The target is a bacterial kinase.

Target sequence: MELILFIGLQASGKSSFFQRRFAPTHVLVSKDLWPNARRKEARQQRCVAEALAEGKSVVVDNTHPTREQRAPLIALGHAQGASVIGFYFSSKLSDCLTRNAKRQGRARVPEVALFATAKLLRRPCREEGFDSLYRVTLGGEGDFVVEDWKEQEDDGRR

Starting binder sequence: DEHHKNFTKEEMADYFRKVAREYYRKKGVSDDEIERRIKRMEPKQQKLADNNFGEDDNFDPDNKEFFDDPDENEVLAEVKRKRQ

This is the structural model for those sequences.
């Protein structure tokens, strides 16, 4: 039983990665599923807790830029006996801006949201309580490259 | 205490007001209404300039309510592109 957190900018490939790798076997939880909901954080916690209590594996597909936003979900996963897994989507801000500009409808976000997320985004680490961490990079033609996490990688973003 | 940072903040604030006035004048908004919109936007601009979004425990970039005005979002994005 797995609780998976995606970590990364909007338009970094998270939803496509879910569809390709996890949709047959994992329940999707995302704040985008409740566009009109108030208290989305509390609703997300309940949905995750209920799915894990039923023995289901879960992907939480949101940006999760900070330790403070990741910590409640990590604690919830461990409290339910789940393996807590993180996938960090390492797309550059410039690439995400370009991809976002091509999106249609509600999938497209204002650029200020991308700018705000980029300023908040911090690389995850195992000390947060992740049982496994991976780095995801977009390859050519919509492919994904998934690598084991390297704890001491420098932040090369400018 | 960096003099460059203080000048940059003042220059960005001046640039923000310039961009907002140009944007809304192109849309035919009256000067009085433009100044009211600038006044409403100043707190958002200050939060963006100071990176205060990262220090607000209630801020959630996946909650689109923080960015629900498309004209404000366009003005703020243009100012931010100049800083990038």
């Amino acid at each position: 039983m797995e609780l998976i957190l995606f970590i990364g900018l909007q338009a970094s490939g998270k939803s496509s990665f879910f569809q390709r790798r996890f949709a047959p076997t994992h329940v999707l939880v995302s704040k985008d599923l409740w566009p009109n909901a108030r208290r989305k954080e509390a609703r997300q916690q309940r949905c995750v807790a209920e799915a894990l209590a039923e023995g289901k594996s879960v992907v939480v597909d949101n940006t999760h830029p900070t330790r403070e936003q990741r910590a409640p979900l990590i604690a919830l996963g461990h409290a339910q006996g789940a393996s807590v897994i993180g996938f960090y989507f390492s797309s550059k801000l410039s690439d995400c801006l370009t991809r976002n500009a091509k999106r249609q409808g509600r999938a497209r976000v204002p650029e200020v949201a991308l700018f705000a997320t980029a300023k908040l985004l911090r690389r995850p680490c195992r000390e947060e309580g992740f049982d496994s961490l991976y780095r995801v990079t977009l390859g050519g033609e919509g492919d994904f490259v998934v690598e084991d996490w390297k704890e001491q990688e420098d932040d090369g973003r400018r | 205490d960096e003099h460059h940072k203080n000048f940059t903040k003042e220059e960005m604030a001046d640039y923000f007001r310039k961009v907002a006035r140009e944007y809304y004048r192109k849309k035919g908004v009256s000067d009085d209404e433009i100044e009211r919109r600038i006044k409403r936007m100043e707190p958002k601009q200050q939060k963006l300039a100071d990176n205060n979004f990262g220090e607000d425990d209630n801020f959630d970039p996946d909650n689109k309510e923080f960015f629900d005005d498309p004209d404000e979002n366009e003005v703020l994005a243009e100012v931010k592109r100049k800083r990038q």

All structures and outcomes here are computed rather than measured, so every effect on binding should be read as a prediction.

Round 1 makes the edit F67->V in a binder loop, where the phenylalanine rests against target V112 and A113. Predicted affinity is far lower, and the starting sequence remains the working design. The variant cannot be placed reliably on the target, so its contacts are unknown. Valine may be too short to cover the hydrophobic surface that the ring reaches.

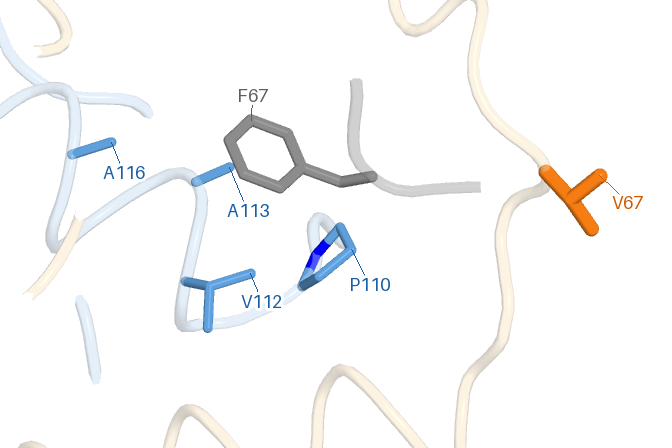
F67->V overlaid on the earlier pose near target P110, V112, A113 and A116, with the old side chain gray, the new one orange and target residues blue. Dashes in these pictures mark polar contacts in a single prediction; some don't hold up in repeat predictions, and the text doesn't count them.

Round 2 tries P61->Y on a loop proline that touches target P65 and L120. The variant is predicted to bind far more weakly and is set aside. No dependable binding arrangement emerges. Proline is compact and restricts the backbone, so tyrosine may both crowd the site and loosen the loop.

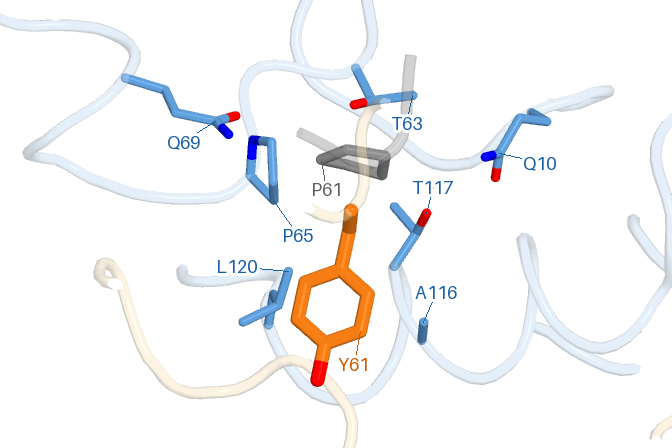
P61->Y overlaid on the earlier pose, among target residues including Q10, P65 and L120.

Round 3 replaces the same proline, beside target P65 and L120, with the edit P61->F. This also underperforms badly in silico and is dropped. Again the model finds no trustworthy placement. Since phenylalanine lacks the tyrosine hydroxyl, the likelier problem is the bulky ring or the loss of proline itself.

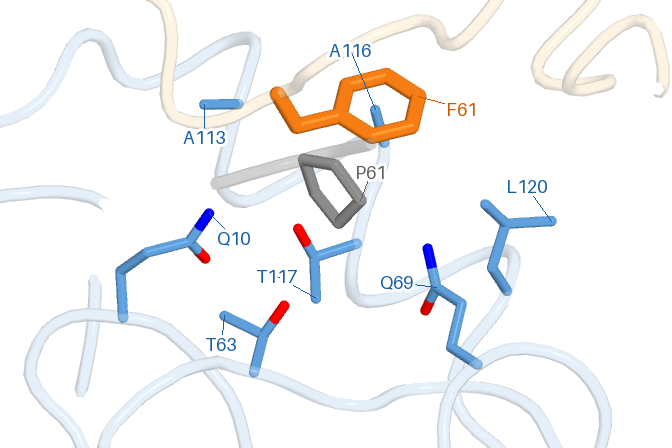
P61->F with nearby target residues, including T63, T117 and L120.

In round 4, F59->D changes a loop residue that lies against target A116 and L120. Predicted affinity is about the same, and the edit is not kept. The aspartate only grazes target Q69 and L120, and the binder shifts, losing contacts made by its N51 and F67. Binder E55 meanwhile gains a salt bridge to target R39 and a backbone hydrogen bond to target R38, which may offset those losses.

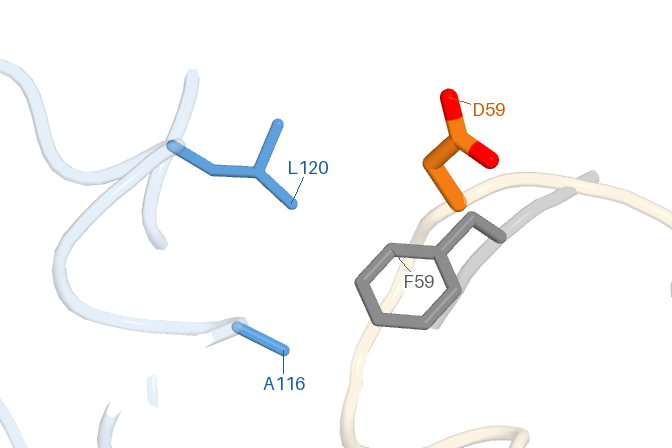
F59->D beside target A116 and L120.

Round 5 makes L76->V in the binder's third helix, where the leucine has only marginal contact with target V112. The edit is expected to hurt and is discarded. The bound position becomes uncertain, and so slight an original contact does not explain the result. One possibility is that beta-branched valine supports the helix less well.

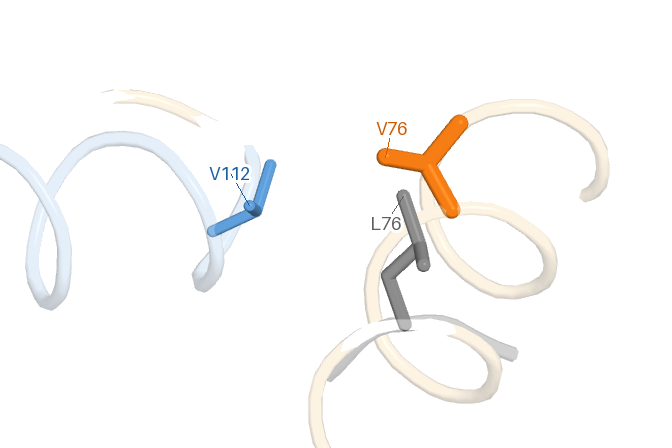
L76->V beside target V112.

Round 6 tests K80->M in the same helix. The lysine leans on target F115, with its positive charge close to that of target K119. Predicted affinity is higher, and this variant becomes the working design. Methionine keeps the F115 contact, probably benefiting from the removal of charge repulsion. Elsewhere, binder A49 and P61 gain backbone hydrogen bonds to target K119 and Q10, respectively, and binder K64 pairs with target D32, although some hydrophobic loop contacts are lost.

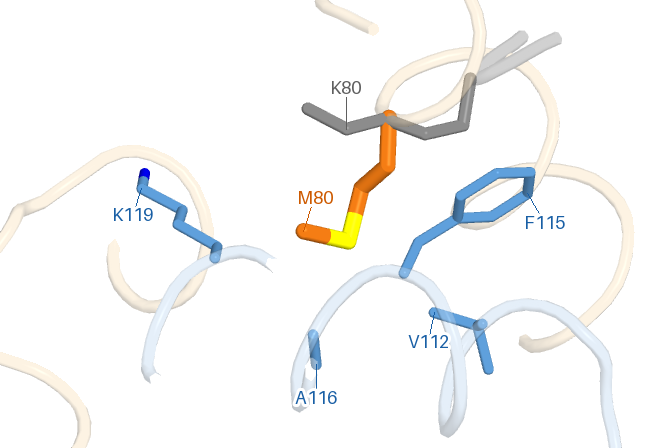
K80->M with target V112, F115, A116 and K119.

Round 7 turns to D60->Q. This loop aspartate forms a salt bridge with target K31 but also sits near the negative charge of target E41. The variant performs about equally in silico, so D60 stays. Glutamine lies against target E41 and Q69. Removing the charge gives up an attraction and a repulsion together, and the two may roughly cancel.

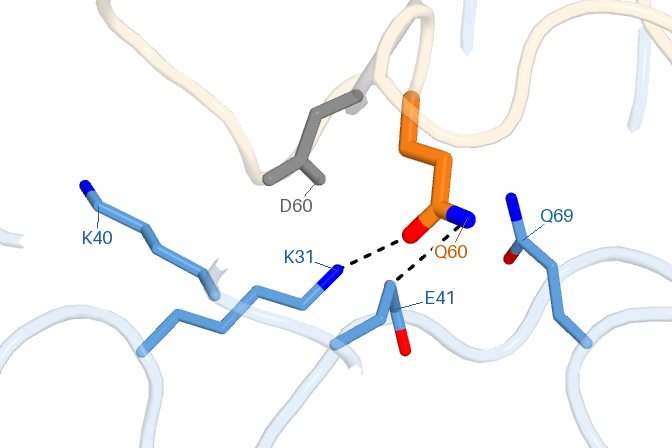
D60->Q with target K31, K40, E41 and Q69.

In round 8, F66->V alters a loop residue that covers target V112, A113 and A116 in the working design. Little change in binding is expected, and the edit is left behind. Valine makes no lasting target contact, but binder F67 now reaches target V112 and binder F59 reaches target A116. These other rings appear able to stand in for the missing one.

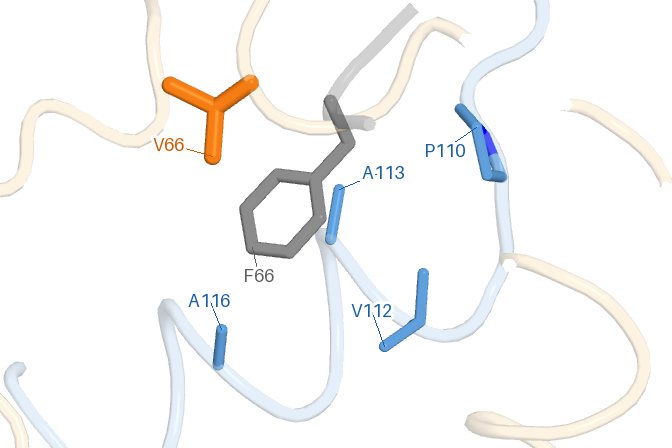
F66->V near target P110, V112, A113 and A116.

Round 9 combines A77->K and M80->Q in the third helix. The alanine touches target E111, V112 and F115, and the methionine touches F115. Predicted affinity is essentially level, and neither edit is carried forward. The lysine retains the alanine's contacts and adds a salt bridge to target E111, while the glutamine only skims the surface. Backbone hydrogen bonds from binder L48 and A49 to target K119 disappear. Gains and losses may balance, but the effects of the two edits cannot be separated.

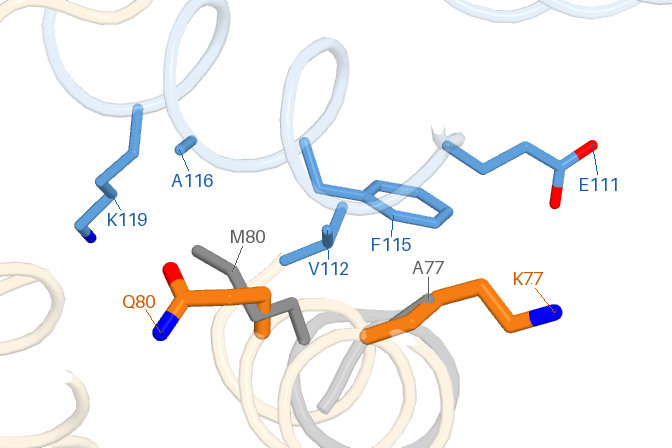
A77->K and M80->Q with target E111, V112, F115, A116 and K119.

Round 10 applies P61->Y to the design that now carries M80. Here the proline contacts target P65, and its backbone forms a hydrogen bond with target Q10. The variant is predicted to bind more weakly, so proline is retained. Tyrosine settles against target A116 and L120 instead, and binder L48 and A49 lose their hydrogen bonds to target K119. As with the earlier aromatic replacements, a large ring seems a poor substitute for the shape proline gives this loop.

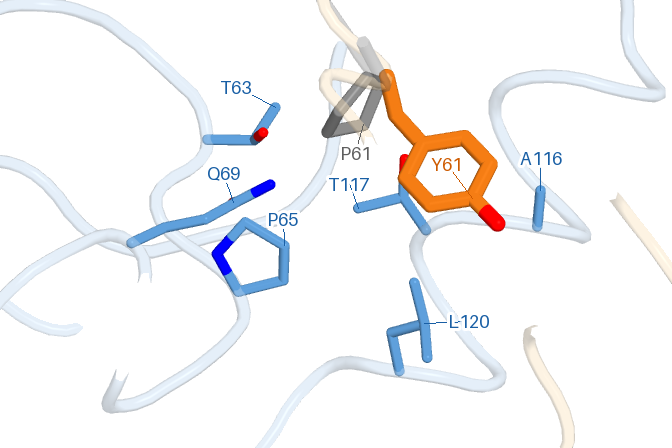
P61->Y among target residues including P65, A116 and L120.

Round 11 makes Q84->Y at the binder's C terminus, where glutamine touches target F115. The edit is expected neither to help nor to hurt, and it is not adopted. Tyrosine reaches target L93 as well as F115, but an extra contact may be worth little at a chain end that is likely to be mobile.

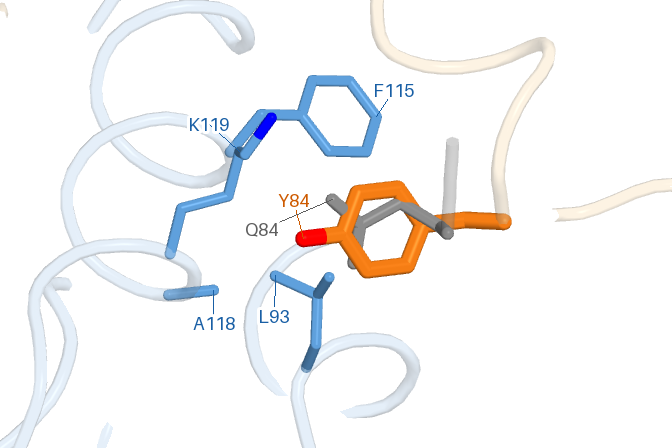
Q84->Y with target L93, F115, A118 and K119.

Round 12 pairs N51->S in the second helix with D57->P in the following loop. The asparagine only brushes target K119, and the aspartate has no persistent partner on the target. The pair outperforms the working design in silico by a wide margin, and both edits are kept. Serine forms a hydrogen bond with target K119, and binder E55 comes against target E68 despite their like charges. Proline makes no stable contact, but it may stiffen the loop or usefully remove a negative charge. Neither edit is tested alone, so the credit belongs to the pair.

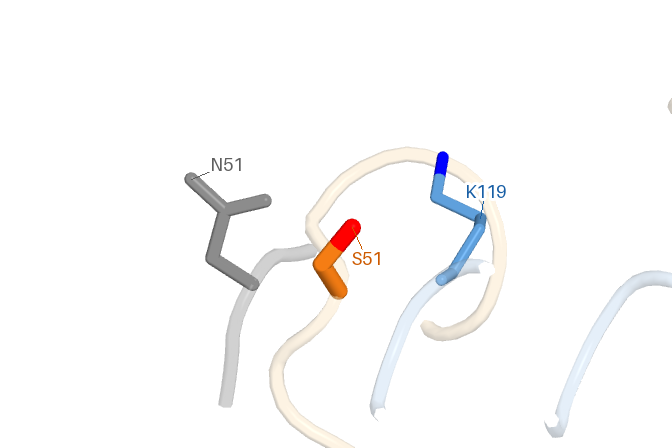
N51->S beside target K119.

Round 13 tries E65->I at a loop position in light contact with target P110. Predicted affinity is lower, and the glutamate stays. Isoleucine makes the same faint contact, and binder A49 even regains its hydrogen bond to target K119, so the contacts do not account for the decline. A polar residue may simply suit this part of the loop better.

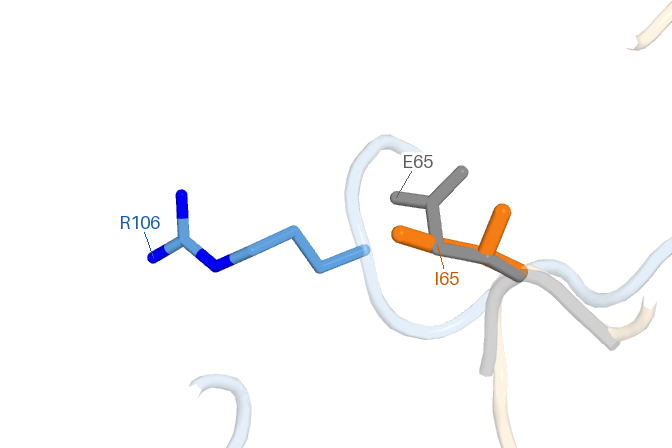
E65->I shown with target R106.

Round 14 joins A49->G in the second helix with D62->K in the loop. The alanine scarcely meets target K119. The aspartate nestles against target K31, N62 and T63, forming hydrogen bonds with both the backbone and the side chain of T63. Together the edits are expected to hurt greatly, and both are rejected. The lysine turns toward target V109 and D32, making a salt bridge with the latter, and the binder shifts. The T63 bonds vanish, as do the links from binder D60 to target K31 and from binder P61 to target Q10. Disruption of this polar network is a plausible cause, although glycine may also weaken the helix.

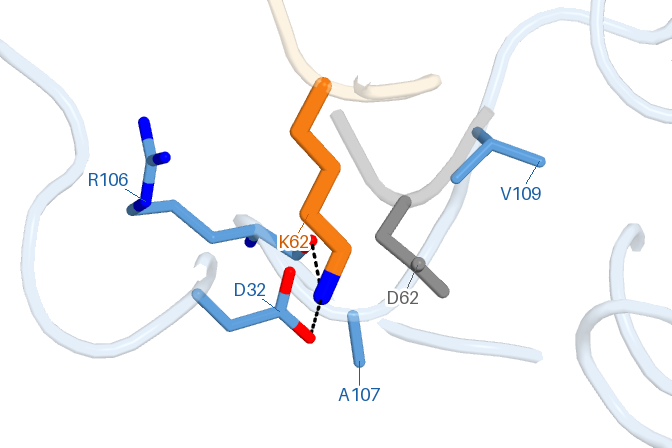
D62->K, with the old binder overlaid on the new pose, near target D32, R106, A107 and V109.

Round 15 makes S51->V, replacing the serine that forms a hydrogen bond with target K119. The variant is predicted to bind more tightly and becomes the working design. Valine sits against target A116 and L120, which binder F53 releases as the pose adjusts. Binder L48 loses its hydrogen bond to target K119, but binder N52 gains one, and binder P57 now meets target T66 with a backbone hydrogen bond. A small hydrophobic side chain probably suits this nonpolar patch, while its neighbor takes over the polar role.

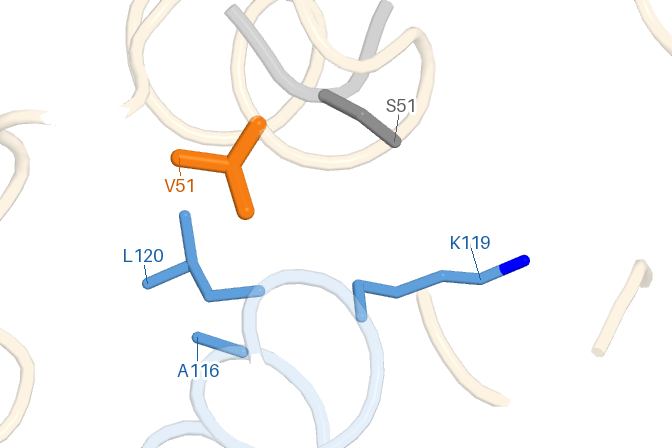
S51->V with target A116, K119 and L120.

The round 15 variant is the best of the series. It differs from the start by N51->V, D57->P and K80->M, far outperforms it in silico, and has a confidently modeled interface.

Final binder sequence: DEHHKNFTKEEMADYFRKVAREYYRKKGVSDDEIERRIKRMEPKQQKLADVNFGEDPNFDPDNKEFFDDPDENEVLAEVMRKRQ

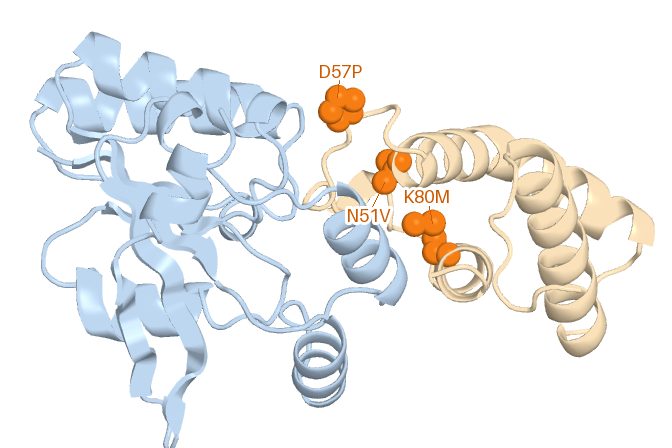
The final complex, with the target pale blue, the binder pale orange and the side chains that differ from the start as orange spheres.

Against this kinase, the predictions favor a binder that covers the hydrophobic face formed by target V112, A113, F115, A116 and L120. A compact nonpolar side chain at binder position 51 meets target A116 and L120, and an aromatic ring at binder 67 covers target V112 and A113. From the third helix, binder N73 and A77 contact target V112, and binder R81 pairs with target E111. Binder position 80 is well served by an uncharged residue such as methionine, which can lie on target F115 without repelling target K119.

The predictions also favor a well-shaped loop along the adjoining polar surface. Binder P57 offers backbone hydrogen bonds to target T66 and Q69, and binder P61 bonds to target Q10 while fitting against target P65, T117 and L120. An aspartate at binder 62 engages target T63, flanked by salt bridges from binder D60 to target K31 and from binder K64 to target D32. Binder positions 59, 60, 66 and 84 tolerate the replacements tried, without a predicted gain. The binder changes to avoid are aromatic rings at 61, valine at 67 or 76, isoleucine at 65, and lysine at 62 combined with glycine at 49.